Designing a Minibinder Against Acylphosphatase: Variant by Variant

The target was a bacterial acylphosphatase, a small enzyme that hydrolyses acyl phosphates. The binder was a minibinder of 69 residues.

Target sequence: MIRKHVIVQGHVQGVGFRYYTRGKAERWGLTGYVHNLPDGSVEVEIEGEQAAVARMLAWLQTGPSSAVVAQTRVKDVPVTGESRFSVIH

Starting binder sequence: SVIEIIEKKAKEIIDSLEIKPEFSENMLIDRLDSEIEELFEKYGSPEEEEEINNLFKRMAERLKRKINQ

Predicted structure:
């Protein structure tokens, strides 16, 4: 089990980013959260098996087809044992 | 269809929004995203990704037009 914190920058709000991220997390057995930040970026934390986390990290570099991901910033963070993936409003 | 129901309700939400000077475009877009996500939970989501993507795009454009009026 590993956990990553990701900041996704670009044209990434108003394009369904949180909707798709939640769907991928549920499908791939990941927990954590996704959050639109006031500066227009998207914040994601994902926790799970290393292969599933890697799969999500790869997807986050492009996002849904309507998004334009300019940059992702990834760091390791401590696992929390969360049981769900949440969209933060 | 599911998409038609959701789009009608999302338009009503956008059209009824009170726009205040302290609200940034990003804040309003975030609120719209949340409203669409809640509608998907209530009524179901469309099956086709293109329909989902186009819905988010059309509603964001509608909101931006209202902000600029």
């Amino acid at each position: 089990m590993i956990r990553k914190h990701v900041i996704v920058q670009g044209h990434v709000q108003g394009v369904g980013f949180r909707y798709y991220t939640r769907g991928k997390a549920e499908r791939w057995g990941l927990t954590g959260y996704v959050h639109n930040l006031p500066d227009g970026s998207v914040e994601v934390e994902i926790e799970g098996e290393q292969a599933a986390v890697a799969r999500m990290l790869a997807w986050l570099q492009t996002g849904p087809s309507s998004a334009v991901v300019a940059q992702t910033r990834v760091k390791d963070v401590p696992v929390t044992g969360e049981s769900r993936f949440s969209v933060i409003h | 269809s599911v998409i038609e129901i959701i789009e009608k309700k999302a338009k009503e939400i956008i059209d009824s929004l009170e726009i205040k000077p302290e609200f940034s475009e990003n804040m309003l877009i975030d609120r719209l995203d949340s409203e669409i996500e809640e509608l998907f939970e209530k009524y179901g989501s469309p099956e086709e990704e293109e329909e989902i993507n186009n819905l988010f795009k059309r509603m964001a454009e509608r909101l931006k037009r209202k902000i600029n009026q």

No structure or binding result in these notes was measured; all of them were computed.

The modelled site on the target combined a loop (Q13 to G16), a helical stretch with three arginines (R18, R22, R27) and two tyrosines (Y19, Y20), the strand residue N36, and the loop residues P38, S65 and H89. The binder met it with two helices. On helix 2, N26 hydrogen-bonded to the backbone of P38, I29 packed against Q13, and D30 formed a salt bridge with R18 and a hydrogen bond to N36. D33 hydrogen-bonded to N36 and to the backbone of G14, and S34 to R18 and H89. E37 and E41 paired with R18 and R22, while F40 packed on Y19. S45, in the loop that followed, hydrogen-bonded to Y19. On helix 3, E49 and N53 met Y20, I52 lay against Y19 and Y20, and F56 packed on V15, G16 and Y19.

Each variant below was built on the parent sequence, meaning the best design so far, and replaced it only if predicted to bind better.

1. The first variant made two swaps, E to P at position 37 and I to L at position 52. The predicted consequence was weakened binding. In the parent sequence, E37 on helix 2 formed a salt bridge with the target's R18, and I52 on helix 3 packed on Y19 and Y20. The variant's own pose was too uncertain to read new contacts from. A likely reason is the lost charge at 37, since proline cannot pair with an arginine, but the two swaps were not separated.

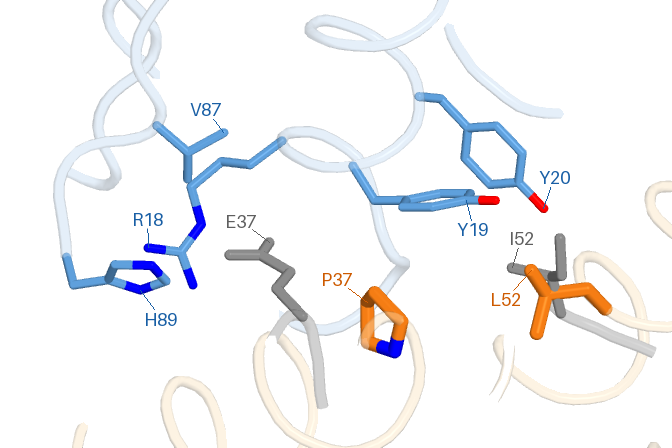
Close-up of E37P and I52L with target residues R18, Y19, Y20, V87 and H89; old side chains are gray, new ones orange and the target's residues blue. The close-ups each come from a single predicted structure, whose polar contacts are dashed; the description keeps to bonds found in a majority of the models.

2. Three swaps came next: E to S at position 37, F to M at position 40 and E to Y at position 49. Binding to the target was, tentatively, much reduced in the prediction. E37 had paired with R18, F40 had packed on Y19, and E49 had packed on Y20 while its backbone hydrogen-bonded to the same residue. No reliable contacts could be read for the replacements. Serine is neutral, so the loss of the R18 salt bridge probably contributed.

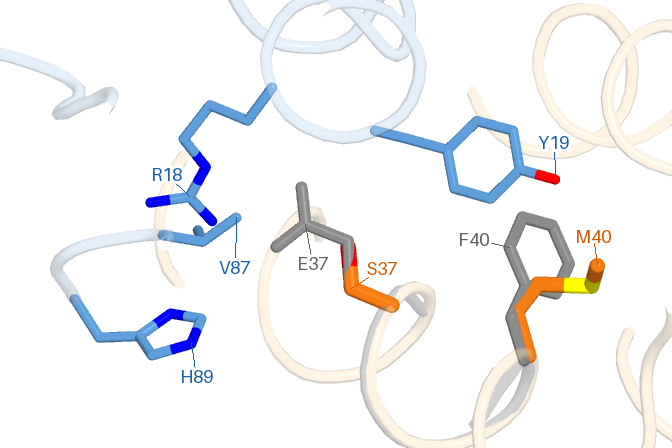
Close-up of E37S and F40M, with the variant laid onto the parent's pose, near target residues R18, Y19, V87 and H89.

3. This variant trimmed two greasy side chains on helix 3, I to V at position 52 and F to L at position 56. With both in place, the target was predicted to be engaged less well than by the parent sequence. I52 had covered Y19 and Y20, and F56 had packed on V15, G16 and Y19. Both replacements stayed hydrophobic but were smaller, so lost packing is a reasonable inference. The model did not settle well enough to show it directly.

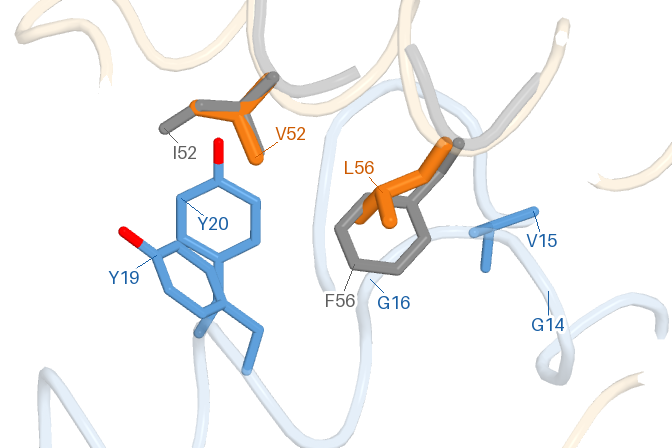
Close-up of I52V and F56L beside target residues G14, V15, G16, Y19 and Y20.

4. Here the swaps were F to Y at position 40 and N to R at position 53. The variant's predicted binding fell far below the parent's. F40 had packed on the target's Y19; tyrosine keeps the ring and adds a hydroxyl. N53 had packed on Y20 and hydrogen-bonded to Y20 and S65, a spot where arginine is much larger and charged. That bulk may have been the greater problem, though the pair was never split and the new contacts were unclear.

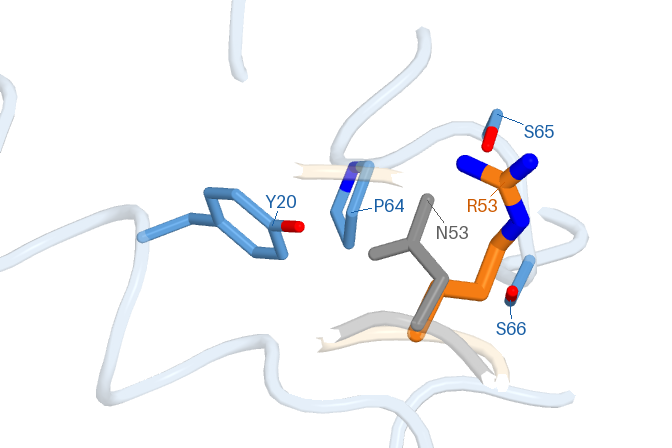
Close-up of N53R, with the variant laid onto the parent's pose, near target residues Y20, P64, S65 and S66.

5. Position 30 went from D to G, and position 64 from K to A. The predicted verdict on binding was much worse. D30, on helix 2, had held a salt bridge with R18 and a hydrogen bond to N36, whereas K64, on helix 3, had only grazed H11. Glycine has no side chain with which to replace either of D30's contacts, which probably accounts for much of the drop. The variant's pose was not dependable enough to confirm this.

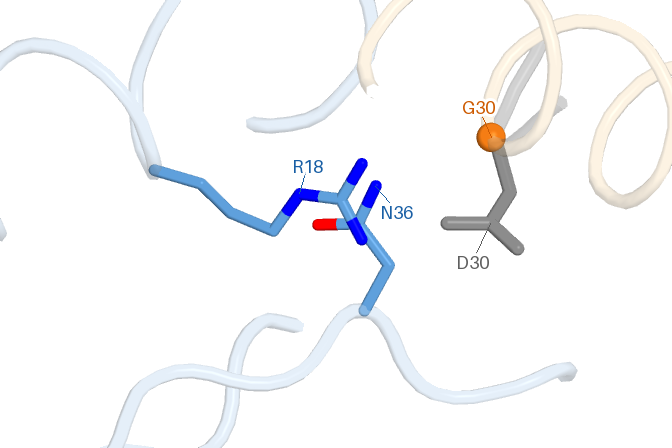
Close-up of D30G, with the variant laid onto the parent's pose, near target residues R18 and N36.

6. Three positions changed: N to F at position 26, D to V at position 33 and K to H at position 57. The predicted consequence was severely weakened binding. N26 had hydrogen-bonded to the backbone of P38, and D33 to the backbone of G14 and to N36; K57 had made only slight contact with G14. Phenylalanine and valine have no polar side-chain groups to restore those hydrogen bonds, a plausible cause. The model gave no trustworthy view of what replaced them.

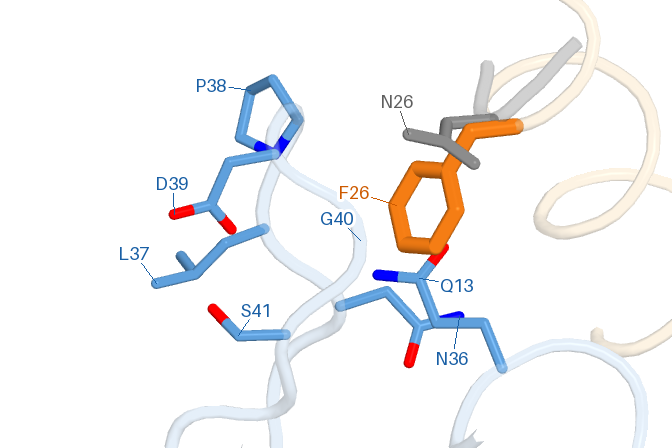
Close-up of N26F, with the variant laid onto the parent's pose, near target residues Q13, N36, P38 and D39.

7. This variant paired I to A at position 29 with D to T at position 33. Binding was predicted, tentatively, to be greatly reduced. I29 had packed on the target's Q13, and alanine offers much less surface for that. D33 had hydrogen-bonded to N36 and the G14 backbone; threonine can still hydrogen-bond but carries no charge. Either loss could have mattered, and an unsettled pose left their shares unknown.

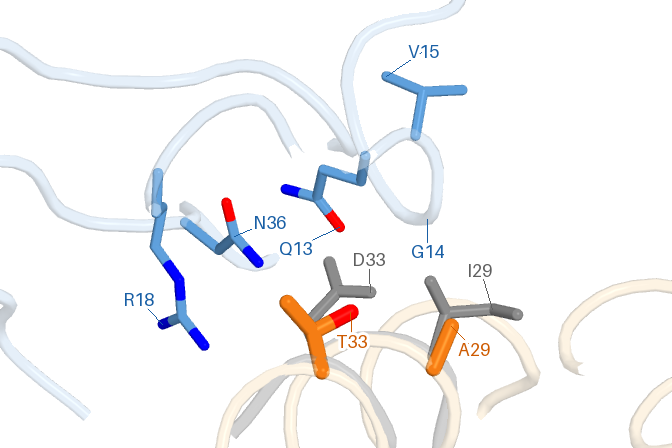
Close-up of I29A and D33T, with the variant laid onto the parent's pose, near target residues Q13, G14, V15, R18 and N36.

8. The swaps were D to P at position 33, E to L at position 41 and N to P at position 53. With them in place, the target was predicted to be engaged far less well than by the parent sequence. D33 had reached G14 and N36, E41 had formed a salt bridge with R22, and N53 had hydrogen-bonded to Y20 and S65. Leucine cannot pair with arginine, and proline at 33 has no polar side chain, so lost polar contacts are the likeliest explanation. Nothing here isolated the proline at 53.

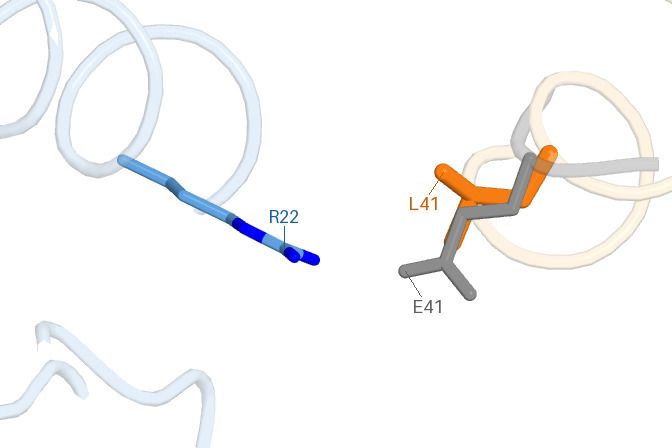
Close-up of E41L, with the variant laid onto the parent's pose, near target residue R22.

9. Three swaps were combined: D to N at position 30, E to D at position 51 and N to P at position 53. This variant's predicted binding far outperformed the parent's, so it became the new parent sequence. N30 gave up the charge but still hydrogen-bonded to R18 and N36. Position 51 touched nothing on the target before or after. P53 lost the hydrogen bonds to Y20 and S65, but packed on Y20 and P64, and its backbone hydrogen-bonded to S66. Nearby, N54 gained a hydrogen bond to S66, and K57 packed on S66 and formed a backbone-to-backbone hydrogen bond with G14. These added helix 3 contacts may explain the gain, though no single swap can be credited.

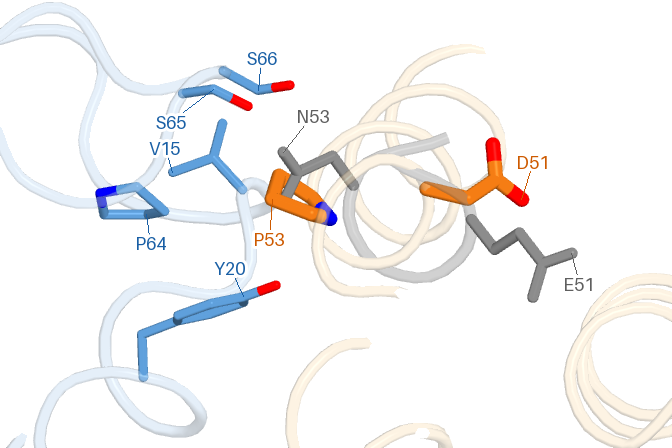
Close-up of N53P and E51D near target residues V15, Y20, P64, S65 and S66.

10. The next variant carried E to Y at position 37, F to L at position 40 and F to Y at position 56. Its predicted binding was much worse than the parent's. This time the contacts could be read. Y37 lost the salt bridge with R18 but packed on Y19, V87 and H89 and hydrogen-bonded to R22. L40 still packed on Y19, and Y56 still met V15 and G16. D33 gained a salt bridge with R18 but lost its hydrogen bond to N36, while N26 lost P38 and I29 lost Q13. Those losses along helix 2 may have outweighed the new contacts, although the contact list alone does not explain so large a drop.

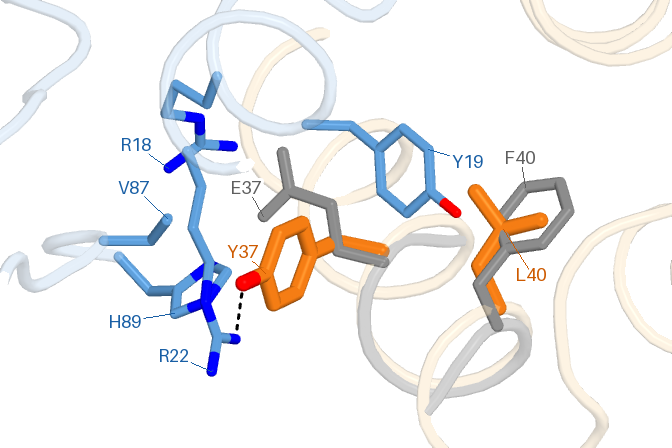
Close-up of E37Y and F40L near target residues R18, Y19, R22, V87 and H89.

11. Here D went to R at position 33, E to V at position 37 and P to F at position 46. The prediction was, tentatively, of sharply reduced binding. D33 had hydrogen-bonded to N36 and the G14 backbone, and E37 had paired with R18; P46, in the loop between the helices, had no steady contact. The swaps removed two negative charges and added a positive one in a region containing R18, so charge repulsion is a fair inference. The resulting contacts could not be read with confidence.

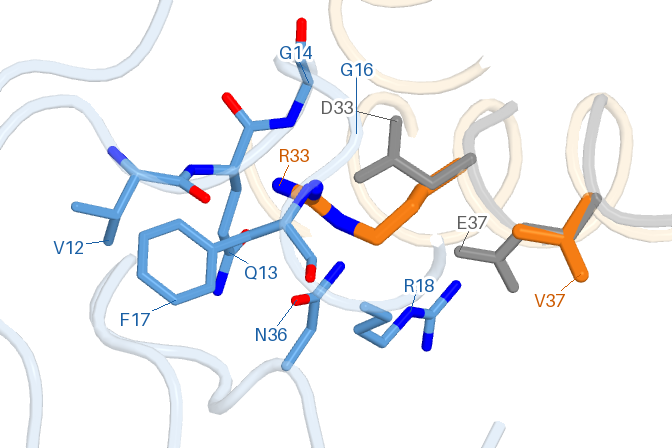
Close-up of D33R and E37V, with the variant laid onto the parent's pose, near target residues Q13, G14, R18 and N36.

12. The swaps were S to Q at position 34, P to A at position 53 and F to I at position 56. The predicted verdict was binding far worse than the parent's. S34 had hydrogen-bonded to R18 and H89, P53 had packed on Y20 and P64, and F56 had packed on V15, G16 and Y19. Glutamine is bulkier than serine, while alanine and isoleucine are smaller than the residues they replaced. A poorer fit is therefore plausible, but the uncertain pose did not show which change mattered most.

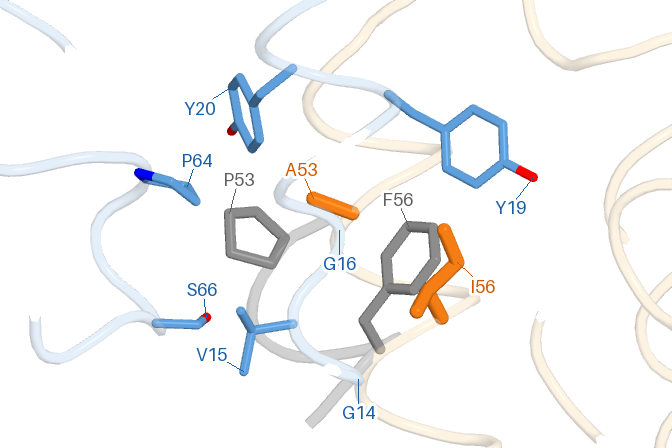
Close-up of P53A and F56I near target residues V15, G16, Y19, Y20, P64 and S66.

13. Two hydrophobic positions changed, F to N at position 40 and I to M at position 52. The predicted consequence was markedly weaker binding. F40 had packed on Y19, and I52 on both Y19 and Y20. Asparagine is polar and has no ring, making it a poor substitute against a tyrosine; methionine at least stays hydrophobic. The swap at 40 thus looks the more costly, an inference the unclear model could not test.

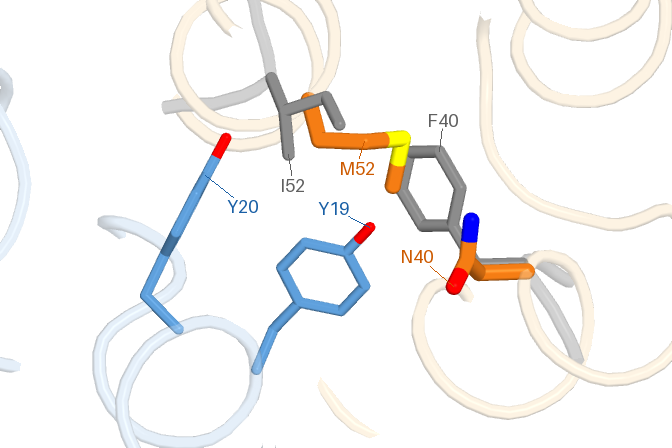
Close-up of F40N and I52M near target residues Y19 and Y20.

14. This variant held E to L at position 37, P to I at position 53 and F to N at position 56. Its predicted binding trailed the parent's by a wide margin. The parent's E37 had paired with R18, P53 had packed on Y20 and P64, and F56 had packed on V15, G16 and Y19. Leucine removed a charge, and asparagine put a polar group where an aromatic ring had packed. Both probably hurt, but no firm new contacts emerged.

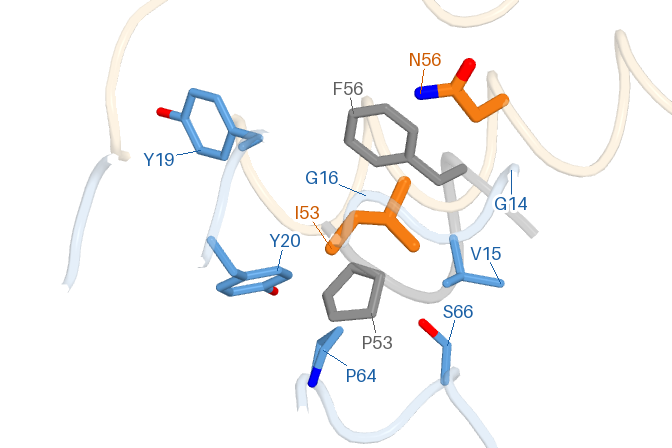
Close-up of P53I and F56N near target residues V15, G16, Y19, Y20, P64 and S66.

15. Three swaps followed: N to K at position 30, S to F at position 45 and P to T at position 53. The target was predicted to be engaged far less well than by the parent sequence. N30 had hydrogen-bonded to R18 and N36, S45 to Y19, and P53 had packed on Y20 and P64. Lysine would have placed a positive charge near R18, so repulsion is a likely contributor. The other two swaps may have added to it, and the pose was too doubtful to say.

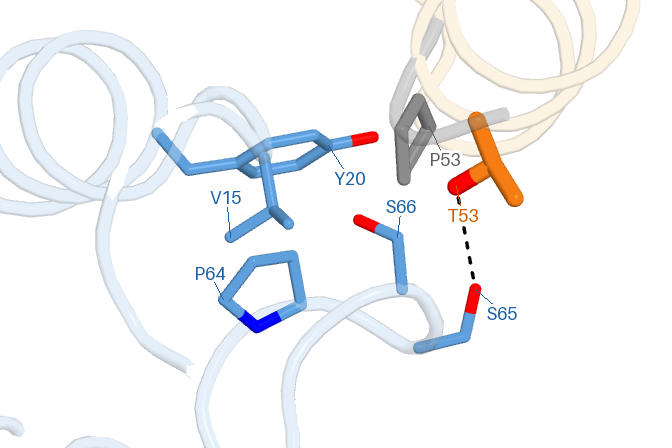
Close-up of P53T near target residues V15, Y20, P64, S65 and S66.

16. On helix 3, F went to N at position 56 and K to P at position 57. Binding was predicted, tentatively, to be far weaker. F56 had packed on V15, G16 and Y19. K57 had packed on S66 and hydrogen-bonded, backbone to backbone, with G14. Asparagine is a poor hydrophobic replacement for phenylalanine, which probably cost packing. Whether the proline also broke the G14 contact could not be seen in the model.

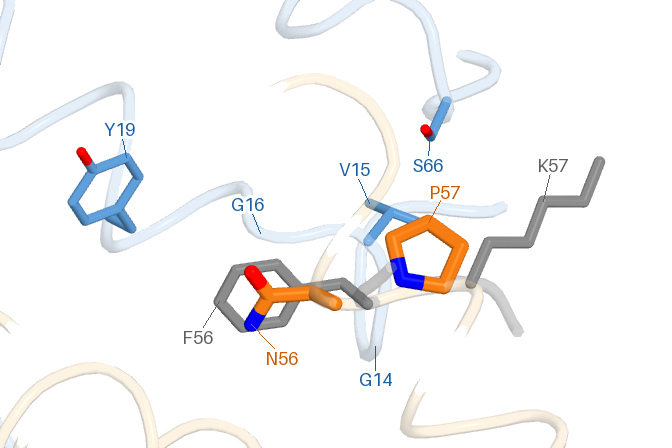
Close-up of F56N and K57P near target residues G14, V15, G16, Y19 and S66.

17. The swaps were E to D at position 4, on helix 1, and F to D at position 23, in a loop. The predicted verdict was improved binding, so this variant became the parent sequence. Neither position had a steady contact with the target before or after. The one recorded gain was at the unchanged E49, which now formed a salt bridge with R27. That contact fits the improvement, but the contacts do not show how the swaps brought it about.

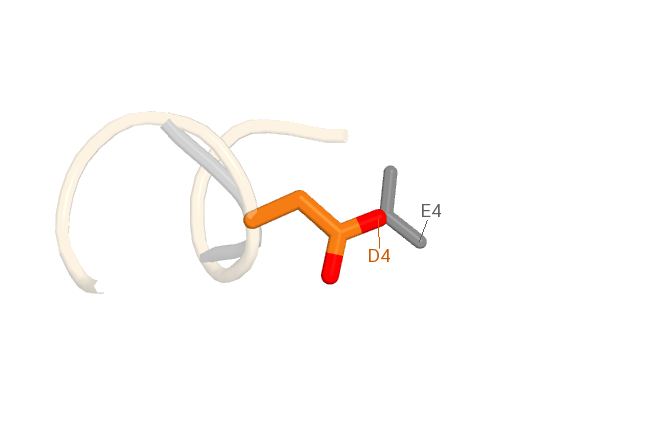
Close-up of E4D, where no target residue is close enough to be drawn.

18. The last variant swapped D to H at position 33, F to W at position 40 and E to F at position 49. The predicted consequence was far weaker binding. D33 had hydrogen-bonded to N36 and the G14 backbone, F40 had packed on Y19, and E49 had paired with R27 while its backbone hydrogen-bonded to Y20. Phenylalanine cannot keep a salt bridge, so the loss at 49 is a likely factor. No dependable contacts were available for the new side chains.

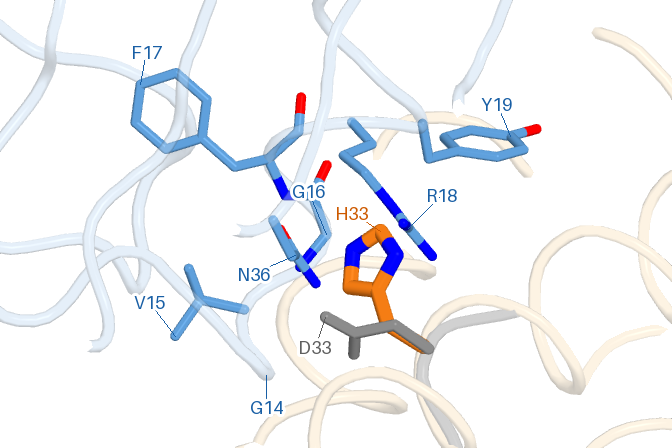
Close-up of D33H, with the variant laid onto the parent's pose, near target residues G14, R18, Y19 and N36.

The overall best was therefore variant 17, predicted to bind far better than the starting design. It differed from the start by E4D, F23D, D30N, E51D and N53P.

Final binder sequence: SVIDIIEKKAKEIIDSLEIKPEDSENMLINRLDSEIEELFEKYGSPEEEEDIPNLFKRMAERLKRKINQ

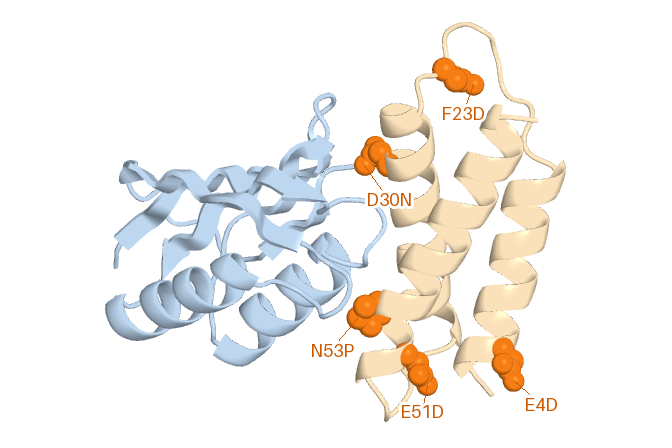
The whole final complex, with the target pale blue, the binder pale orange and the side chains that differ from the start shown as orange spheres.

What this target wants from a binder, as far as these predictions go, is a set of acids facing its arginines and a hydrophobic patch against its tyrosines. The predictions favored glutamate at 37, facing R18: P, S, Y, V and L all appeared in weaker variants. Glutamates at 41 and 49, facing R22 and R27, were also favored, on thinner evidence. Aspartate at 33, which served N36 and the G14 backbone, was never replaced without a large predicted loss, whether by V, T, P, R or H.

Position 30 wanted a side chain that could hydrogen-bond to R18 and N36. Asparagine appeared in the best designs, while glycine and lysine came with large losses. N26 and S34 made useful polar contacts with P38, R18 and H89, but each was changed only once, alongside other swaps.

For the hydrophobic patch, the predictions favored phenylalanine at 40 and 56 and isoleucine at 52. Even similar replacements fell in weaker variants, though always with company, so the cost of each remains uncertain. Polar asparagine at 40 or 56 is best avoided. At 53, proline sat in the best designs, and A, I and T in its place accompanied losses; yet proline also appeared in one poor combination, so it was not sufficient alone.

The predictions thus advise against removing acids near the arginines, adding positive charge near R18, or shrinking the side chains that pack on Y19 and Y20. They also suggest that positions away from the interface, such as 4 and 23, deserve a look, even when the contacts cannot say why.